# Designing a minibinder against a bacterial DUF5615 domain-containing protein

Target sequence: MIILLGENFPLRAYTKLRQEGFSLEHILLGQRGIPDTQIMTRLKREELLFLTQDEDFVEVAPDCKANIIWSQVSQSMPIDKRVEIWVNAVKEFVSKKWKEKFFEFYDDGKLHPIEVTKT

Starting binder sequence: SLSLIVQKMIKDLKESMARYKVIKKLVKEKGEGKDQLFDVFMDMVNLYSAAKSYKRKTDSKEDIEVAKGIIAELDVVIDDGVALVKEVLAKEAQ

Predicted starting complex, target first:
């Protein structure tokens, strides 16, 4: 499963996850400036894990093939701590099968499923 | 007159550009400062996003024109930074 990092997701998280052996893409490095609508189209078509700090991606359609984790980790937390939390959240996600595809998490680093209703 | 928000963005732009120039030289000439490069580069990306967001929200014509200038300058530098970051990451994979 490919892990896709949003455009503003720190590069230190990218390098650390790469060191952990994950398959990664970072939008900043591959598709800088891509409109959000094109990102949404990819999320509907591809089974991947998308990490974002932008709530707009969570509010999108329940028809996504992708899994989405919305990080709400405090920006005042030191970067090394934030990276540790993000790496652990990814490891928790891949370590088991989840019914849910959409999650949020905070400074505690625990995945909280988000219920998304189809209309 | 310019708002305090835009005045801070101008200050942050100047500081980030100065840091980037120093760190780029360190990385290219000595192969050092990878983490500092990643940090200053992401600071520039975040400032770019903040400037775009503020430009959309503000009613101040003067602030909009300055934000446009900040965005344009960062577009150029961030593209340069992407190329450098990719080069650094490619060496790390070896």
């Amino acid at each position: 499963m490919i892990i896709l990092l949003g455009e503003n997701f720190p590069l230190r998280a990218y390098t650390k996850l790469r060191q952990e052996g994950f398959s990664l893409e970072h939008i900043l490095l591959g598709q800088r400036g891509i409109p959000d609508t094109q990102i949404m189209t990819r999320l509907k078509r591809e089974e991947l894990l998308f990490l974002t700090q932008d709530e707009d991606f969570v509010e999108v359609a329940p028809d996504c093939k992708a899994n989405i984790i919305w990080s709400q980790v405090s920006q005042s937390m030191p970067i090394d701590k934030r990276v540790e939390i993000w790496v652990n959240a990814v490891k928790e996600f891949v370590s088991k099968k989840w019914k849910e595809k959409f999650f949020e998490f905070y400074d505690d680093g625990k995945l909280h499923p988000i219920e998304v209703t189809k209309t | 007159s310019l708002s305090l928000i835009v005045q801070k963005m101008i200050k942050d732009l100047k500081e980030s550009m100065a840091r980037y120039k120093v760190i780029k030289k360190l990385v290219k000439e000595k192969g050092e400062g990878k983490d500092q490069l990643f940090d200053v580069f992401m600071d520039m990306v975040n400032l770019y996003s903040a400037a775009k967001s503020y430009k959309r929200k503000t009613d101040s014509k003067e602030d909009i024109e300055v934000a446009k200038g900040i965005i344009a300058e960062l577009d150029v530098v961030i593209d340069d930074g992407v190329a450098l970051v990719k080069e650094v990451l490619a060496k790390e994979a070896q």

All the structures and outcomes described here are computed predictions, not laboratory measurements.

## D75G

What happens when D75, in the binder's third helix, becomes glycine?

Predicted binding is about the same as for the starting design. The aspartate forms a salt bridge with target R32, whereas glycine has no side chain and only grazes that arginine. The bridge seems dispensable, perhaps because binder D79 also pairs with R32. The starting design remains the current lead.

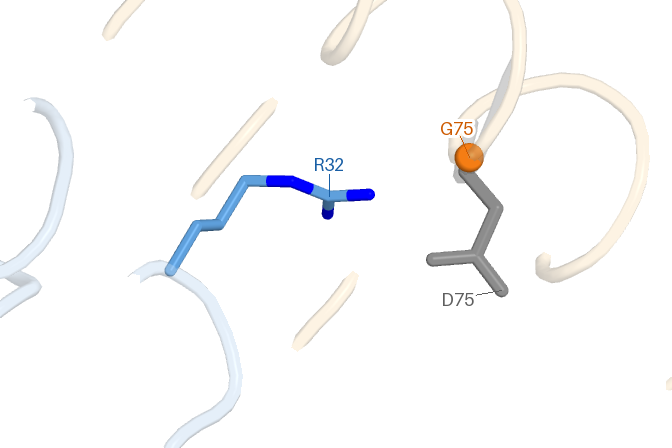
Close-up of D75G beside target R32, with the old side chain in gray, the new one in orange and target residues in blue. In every panel, a dashed line is a polar contact in that particular model; only those that persist from model to model count as bonds in the text.

## F41L

How does the binder fare with leucine in place of F41, in its second helix?

Predicted affinity increases, and F41L is carried forward into the current lead. Leucine rests against target L11 and L28, just as phenylalanine does, but the contacts around it shift. Binder D35 gains a salt bridge with target R12, binder F38 reaches that same arginine, and binder V82 meets target L28. Binder V85, meanwhile, loses touch with target L11. The smaller, still hydrophobic side chain may let the helices settle more comfortably against the target.

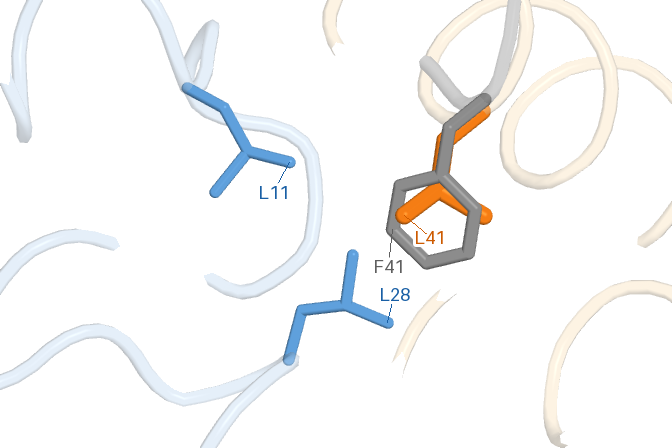
Close-up of F41L with target L11 and L28.

## L41I

Does it matter if the new leucine becomes its isomer, isoleucine?

Predicted affinity is essentially unchanged. Isoleucine, which branches closer to the backbone, keeps the contact with target L11 but loses the one with L28, while binder V85 regains target L11. These changes may offset each other. The current lead keeps L41.

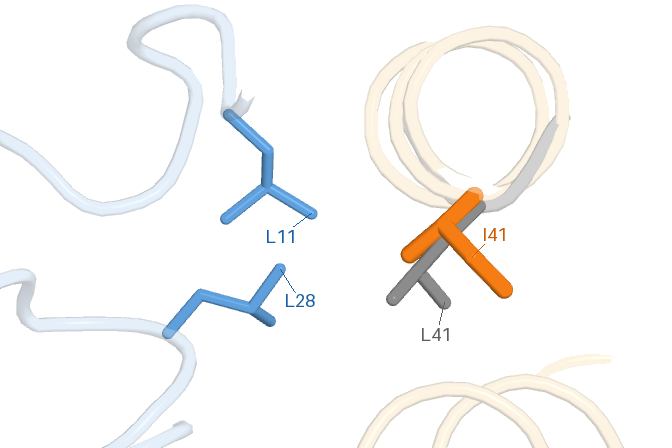
Close-up of L41I with target L11 and L28.

## V82Q

What does glutamine do in place of V82, in the binder's third helix?

This variant is expected to be a much weaker binder. Valine nestles against target L28 and L29, while glutamine leaves both and lies against target R32. The likely cause is that a longer, polar side chain cannot replace the compact hydrophobic fit against the leucines. V82 stays.

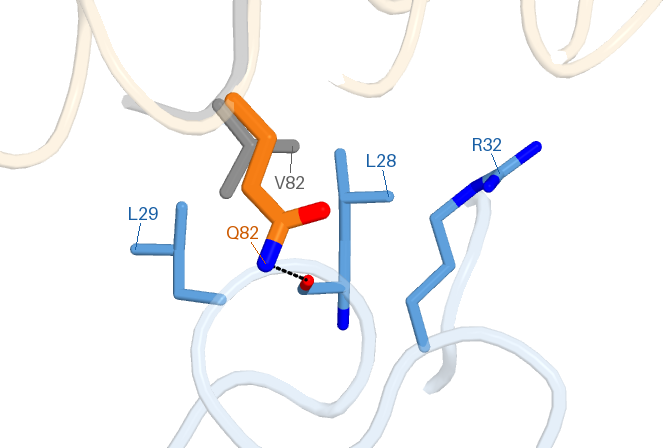
Close-up of V82Q with target L28, L29 and R32.

## Y48F

What follows from removing the hydroxyl of Y48, in the binder's second helix?

The modelled interface is about as good as before. Tyrosine and phenylalanine both only brush target R32. Elsewhere, binder D75 gains a hydrogen bond to R32 involving the backbone, and binder V85 touches target L11, but these additions bring no clear benefit. The replacement is not kept.

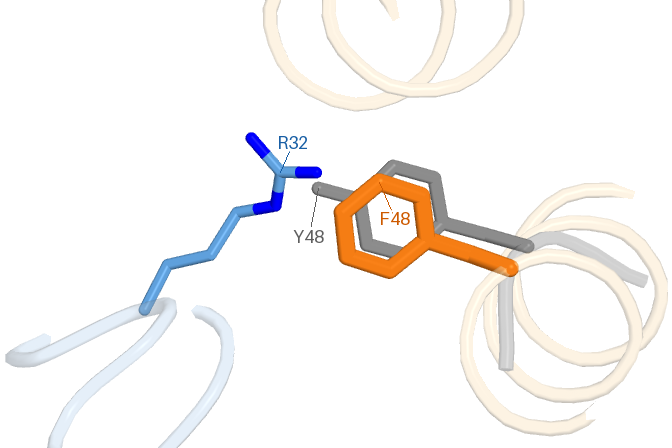
Close-up of Y48F with target R32.

## Y48L

And if binder position 48 trades its aromatic ring for leucine?

Predicted binding holds steady. Like tyrosine, leucine has only marginal contact with target R32, which suggests that the ring contributes little to the interface. The current lead retains Y48.

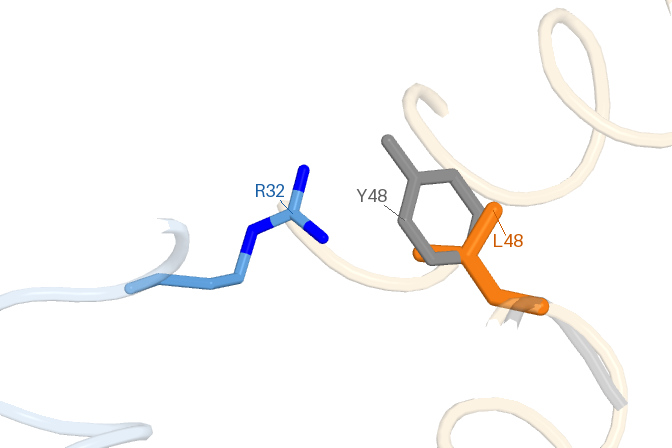
Close-up of Y48L with target R32.

## K86S

What is the effect of shortening K86, in the binder's third helix, to serine?

The replacement is expected to leave affinity much as it is. Lysine lies along target L29 and forms a hydrogen bond to its backbone, whereas serine scarcely reaches that residue. Those lysine contacts appear to add little overall, possibly because holding a flexible side chain in place has its own cost. K86 stays.

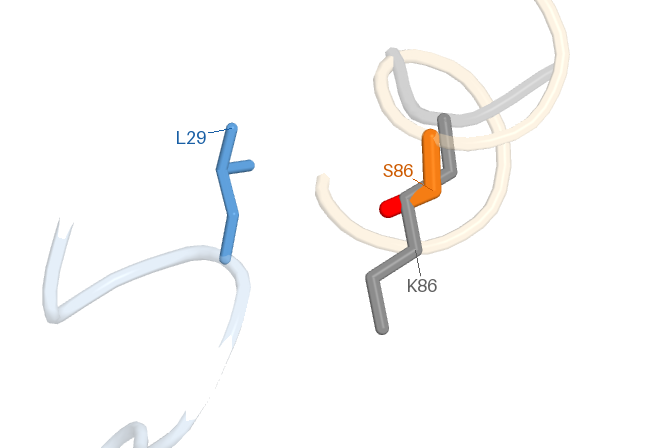
Close-up of K86S with target L29.

## V22E

How does a negative charge at V22, in the binder's first helix, affect the design?

There is no real change in predicted affinity. Neither valine nor glutamate makes lasting contact with the target, so the altered chemistry has no direct partner across the interface. The current lead is unchanged.

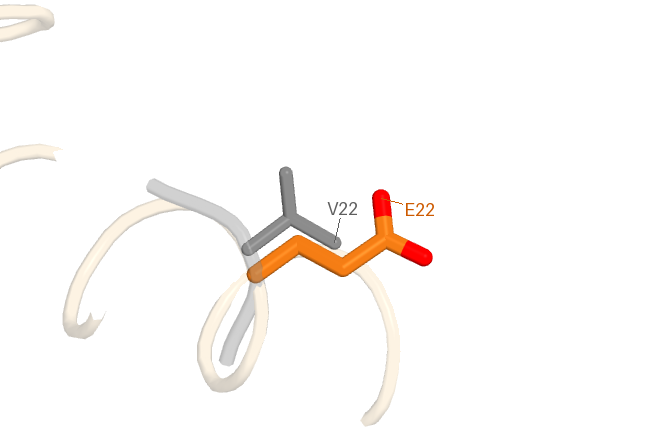
Close-up of V22E, with no target residue near enough to be drawn.

## F38Y

What comes of adding a hydroxyl to F38, in the binder's second helix?

Predicted binding is stronger, and F38Y joins F41L in the current lead. Phenylalanine touches target L11, R12 and T15; tyrosine keeps L11 and T15 but no longer rests on R12. A ring with a polar tip may suit this partly hydrophobic, partly polar patch. However, no new hydrogen bond appears, and the contacts alone do not explain the gain.

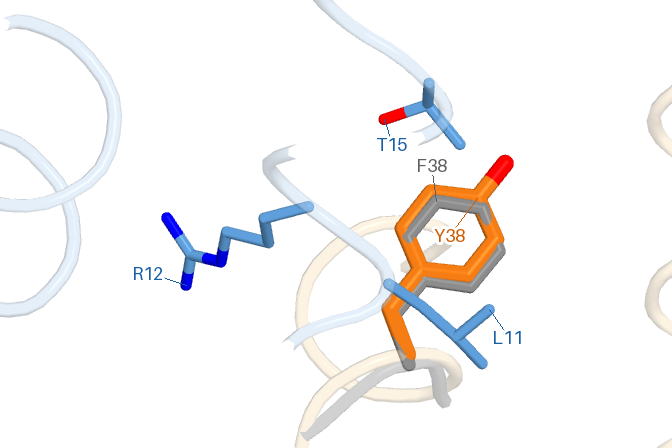
Close-up of F38Y with target L11, R12 and T15.

## Y48H

How does histidine compare with tyrosine at binder position 48?

The variant is expected to bind about as well as the current lead, so Y48 stays. Histidine's smaller polar ring only skims target R32. With phenylalanine, leucine and histidine all tolerated, this position seems too peripheral for their differences to matter.

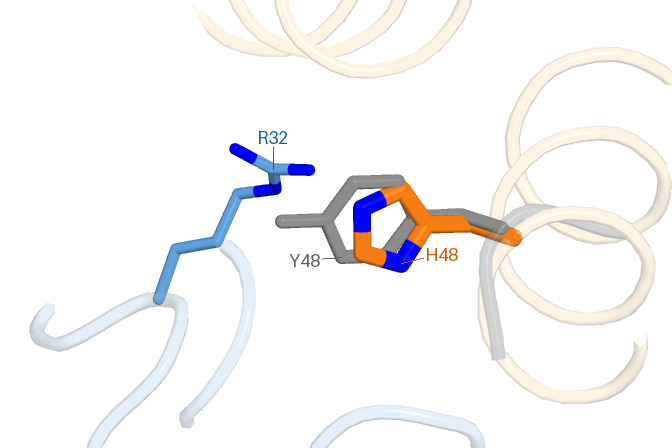
Close-up of Y48H with target R32.

## L89K

What happens when L89, near the end of the binder's third helix, becomes lysine?

The modelled interface deteriorates. Leucine lies against target Y14 and R18. Lysine still touches Y14 and even forms a hydrogen bond with it, but brings a positive charge close to that of R18. Repulsion, together with the loss of leucine's hydrophobic fit, probably outweighs the new bond. L89 is retained.

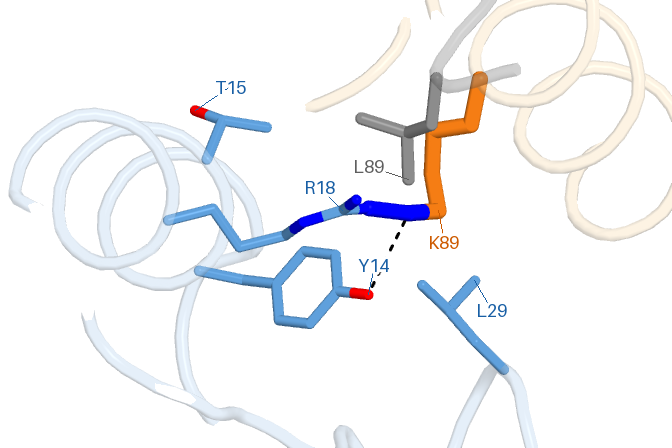
Close-up of L89K with target Y14, T15, R18 and L29.

## K86L

What does hydrophobic leucine do in place of binder K86?

Predicted affinity stays about level. Leucine gives up the hydrogen bond to the backbone of target L29 and makes only glancing contact with that residue. As with serine, losing lysine's contacts seems to cost little. The current lead keeps K86.

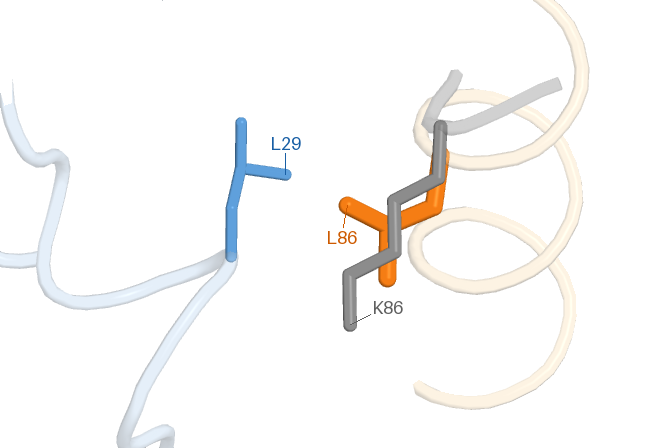
Close-up of K86L with target L29.

## D75N

How does the design respond when binder D75 becomes its neutral counterpart, asparagine?

Predicted binding is neither clearly stronger nor weaker. The salt bridge with target R32 gives way to a hydrogen bond with the same residue. Together with the glycine trial, this suggests that a negative charge is optional here, at least while binder D79 is present. D75 stays.

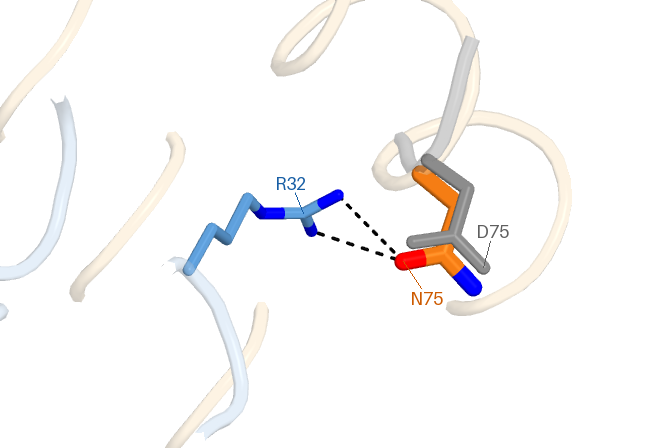
Close-up of D75N with target R32.

## L74D

What is the result of replacing L74, in the binder's third helix, with aspartate?

The modelled interface neither improves nor deteriorates appreciably. Although position 74 is next in sequence to D75, neither leucine nor aspartate engages the target consistently, which probably explains the indifference. The replacement is not carried forward.

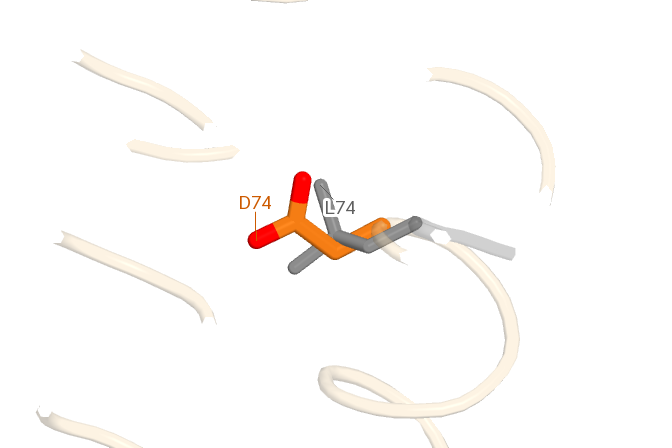
Close-up of L74D, with no target residue near enough to be drawn.

## D39W

How does tryptophan fare in place of D39, in the binder's second helix?

This replacement is expected to reduce affinity. Aspartate forms a salt bridge with target R12, while the bulky, uncharged tryptophan loses that pairing and leans on target I79. The new hydrophobic contact apparently does not make up for the lost charge pair. D39 remains in the current lead.

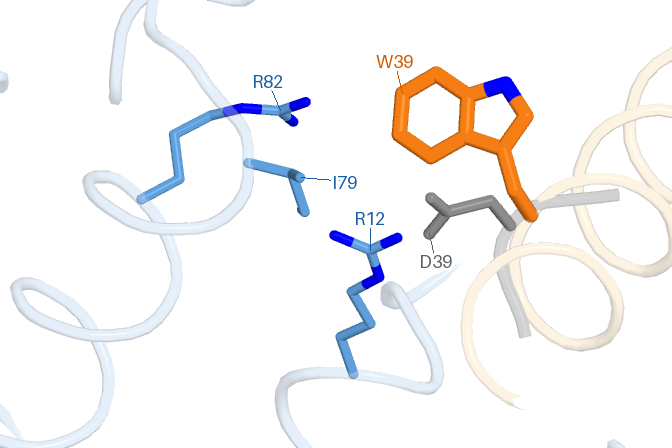
Close-up of D39W with target R12, I79 and R82.

## D79I

What if D79, in the binder's third helix, becomes isoleucine?

Predicted binding is comparable to that of the current lead, which keeps D79. The salt bridge with target R32 disappears, and isoleucine hardly reaches the arginine. This mirrors the trials at binder position 75. Either aspartate may cover for the other, or their bridges to R32 may simply contribute little; no trial removes both.

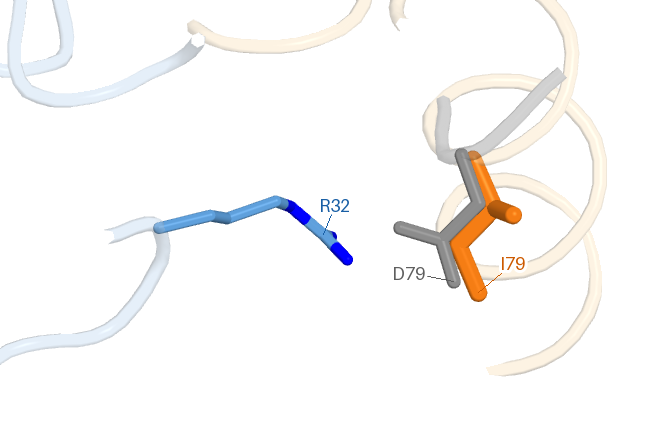
Close-up of D79I with target R32.

## L89N

What does uncharged, polar asparagine do in place of binder L89?

Predicted affinity decreases, so L89 stays. Asparagine touches target R18 and forms a hydrogen bond with it, but loses leucine's contact with target Y14. Since asparagine carries no charge, repulsion cannot account for both results at this position. The shared explanation is more likely that a hydrophobic side chain fits against Y14 and R18 better than a polar one, even one that makes a hydrogen bond.

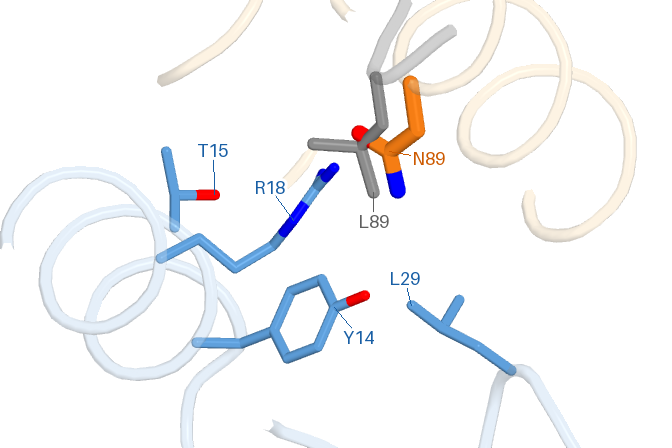
Close-up of L89N with target Y14, T15, R18 and L29.

## K86Y

How does tyrosine compare with lysine at binder position 86?

The variant is expected to be a weaker binder, and K86 stays. Like lysine, tyrosine lies against target L29 and forms a hydrogen bond to its backbone, and binder M42 also gains contact with target L28. These contacts do not explain the decline. Because serine and leucine are tolerated, the lost charge is an unlikely cause; the large, rigid ring may be harder to accommodate.

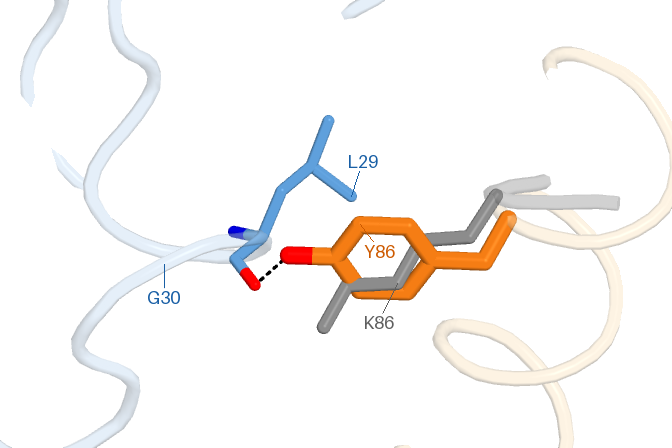
Close-up of K86Y with target L29 and G30.

## The final design

The best design overall carries F38Y/F41L. It is expected to be a much stronger binder than the starting design, and its interface is modelled with confidence.

Final binder sequence: SLSLIVQKMIKDLKESMARYKVIKKLVKEKGEGKDQLYDVLMDMVNLYSAAKSYKRKTDSKEDIEVAKGIIAELDVVIDDGVALVKEVLAKEAQ

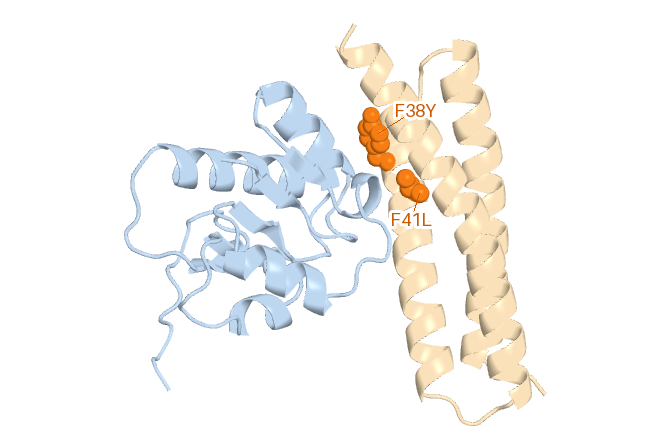
The whole final complex, with the target in pale blue, the binder in pale orange and the side chains that differ from the start as orange spheres.

## What this target wants from a binder

The predictions favor hydrophobic side chains of moderate size against target L11, L28 and L29, presented by the binder's second and third helices. At binder position 41, leucine does better than phenylalanine, and isoleucine is comparable to leucine. Valine suits position 82, where polar glutamine causes the largest predicted loss. Binder M42, V45 and V85 also contact this region, though no trial replaces them.

Around that center, the predictions favor tyrosine over phenylalanine at binder position 38, against target L11 and T15, and leucine at position 89, against target Y14 and R18. They also favor aspartate at position 39, which joins binder D35 in pairing with target R12.

The binder's side chains near target R32 are more forgiving: either D75 or D79 can be replaced alone, and position 48 accepts varied chemistry. Binder positions 22 and 74, off the interface, each tolerate an acidic residue, and position 86 accepts lysine, serine or leucine.

The predictions argue against polar replacements at binder positions 82 and 89, against trading the D39 salt bridge for tryptophan, and against tyrosine at position 86. On this surface, they favor keeping a close hydrophobic fit over exchanging it for a hydrogen bond.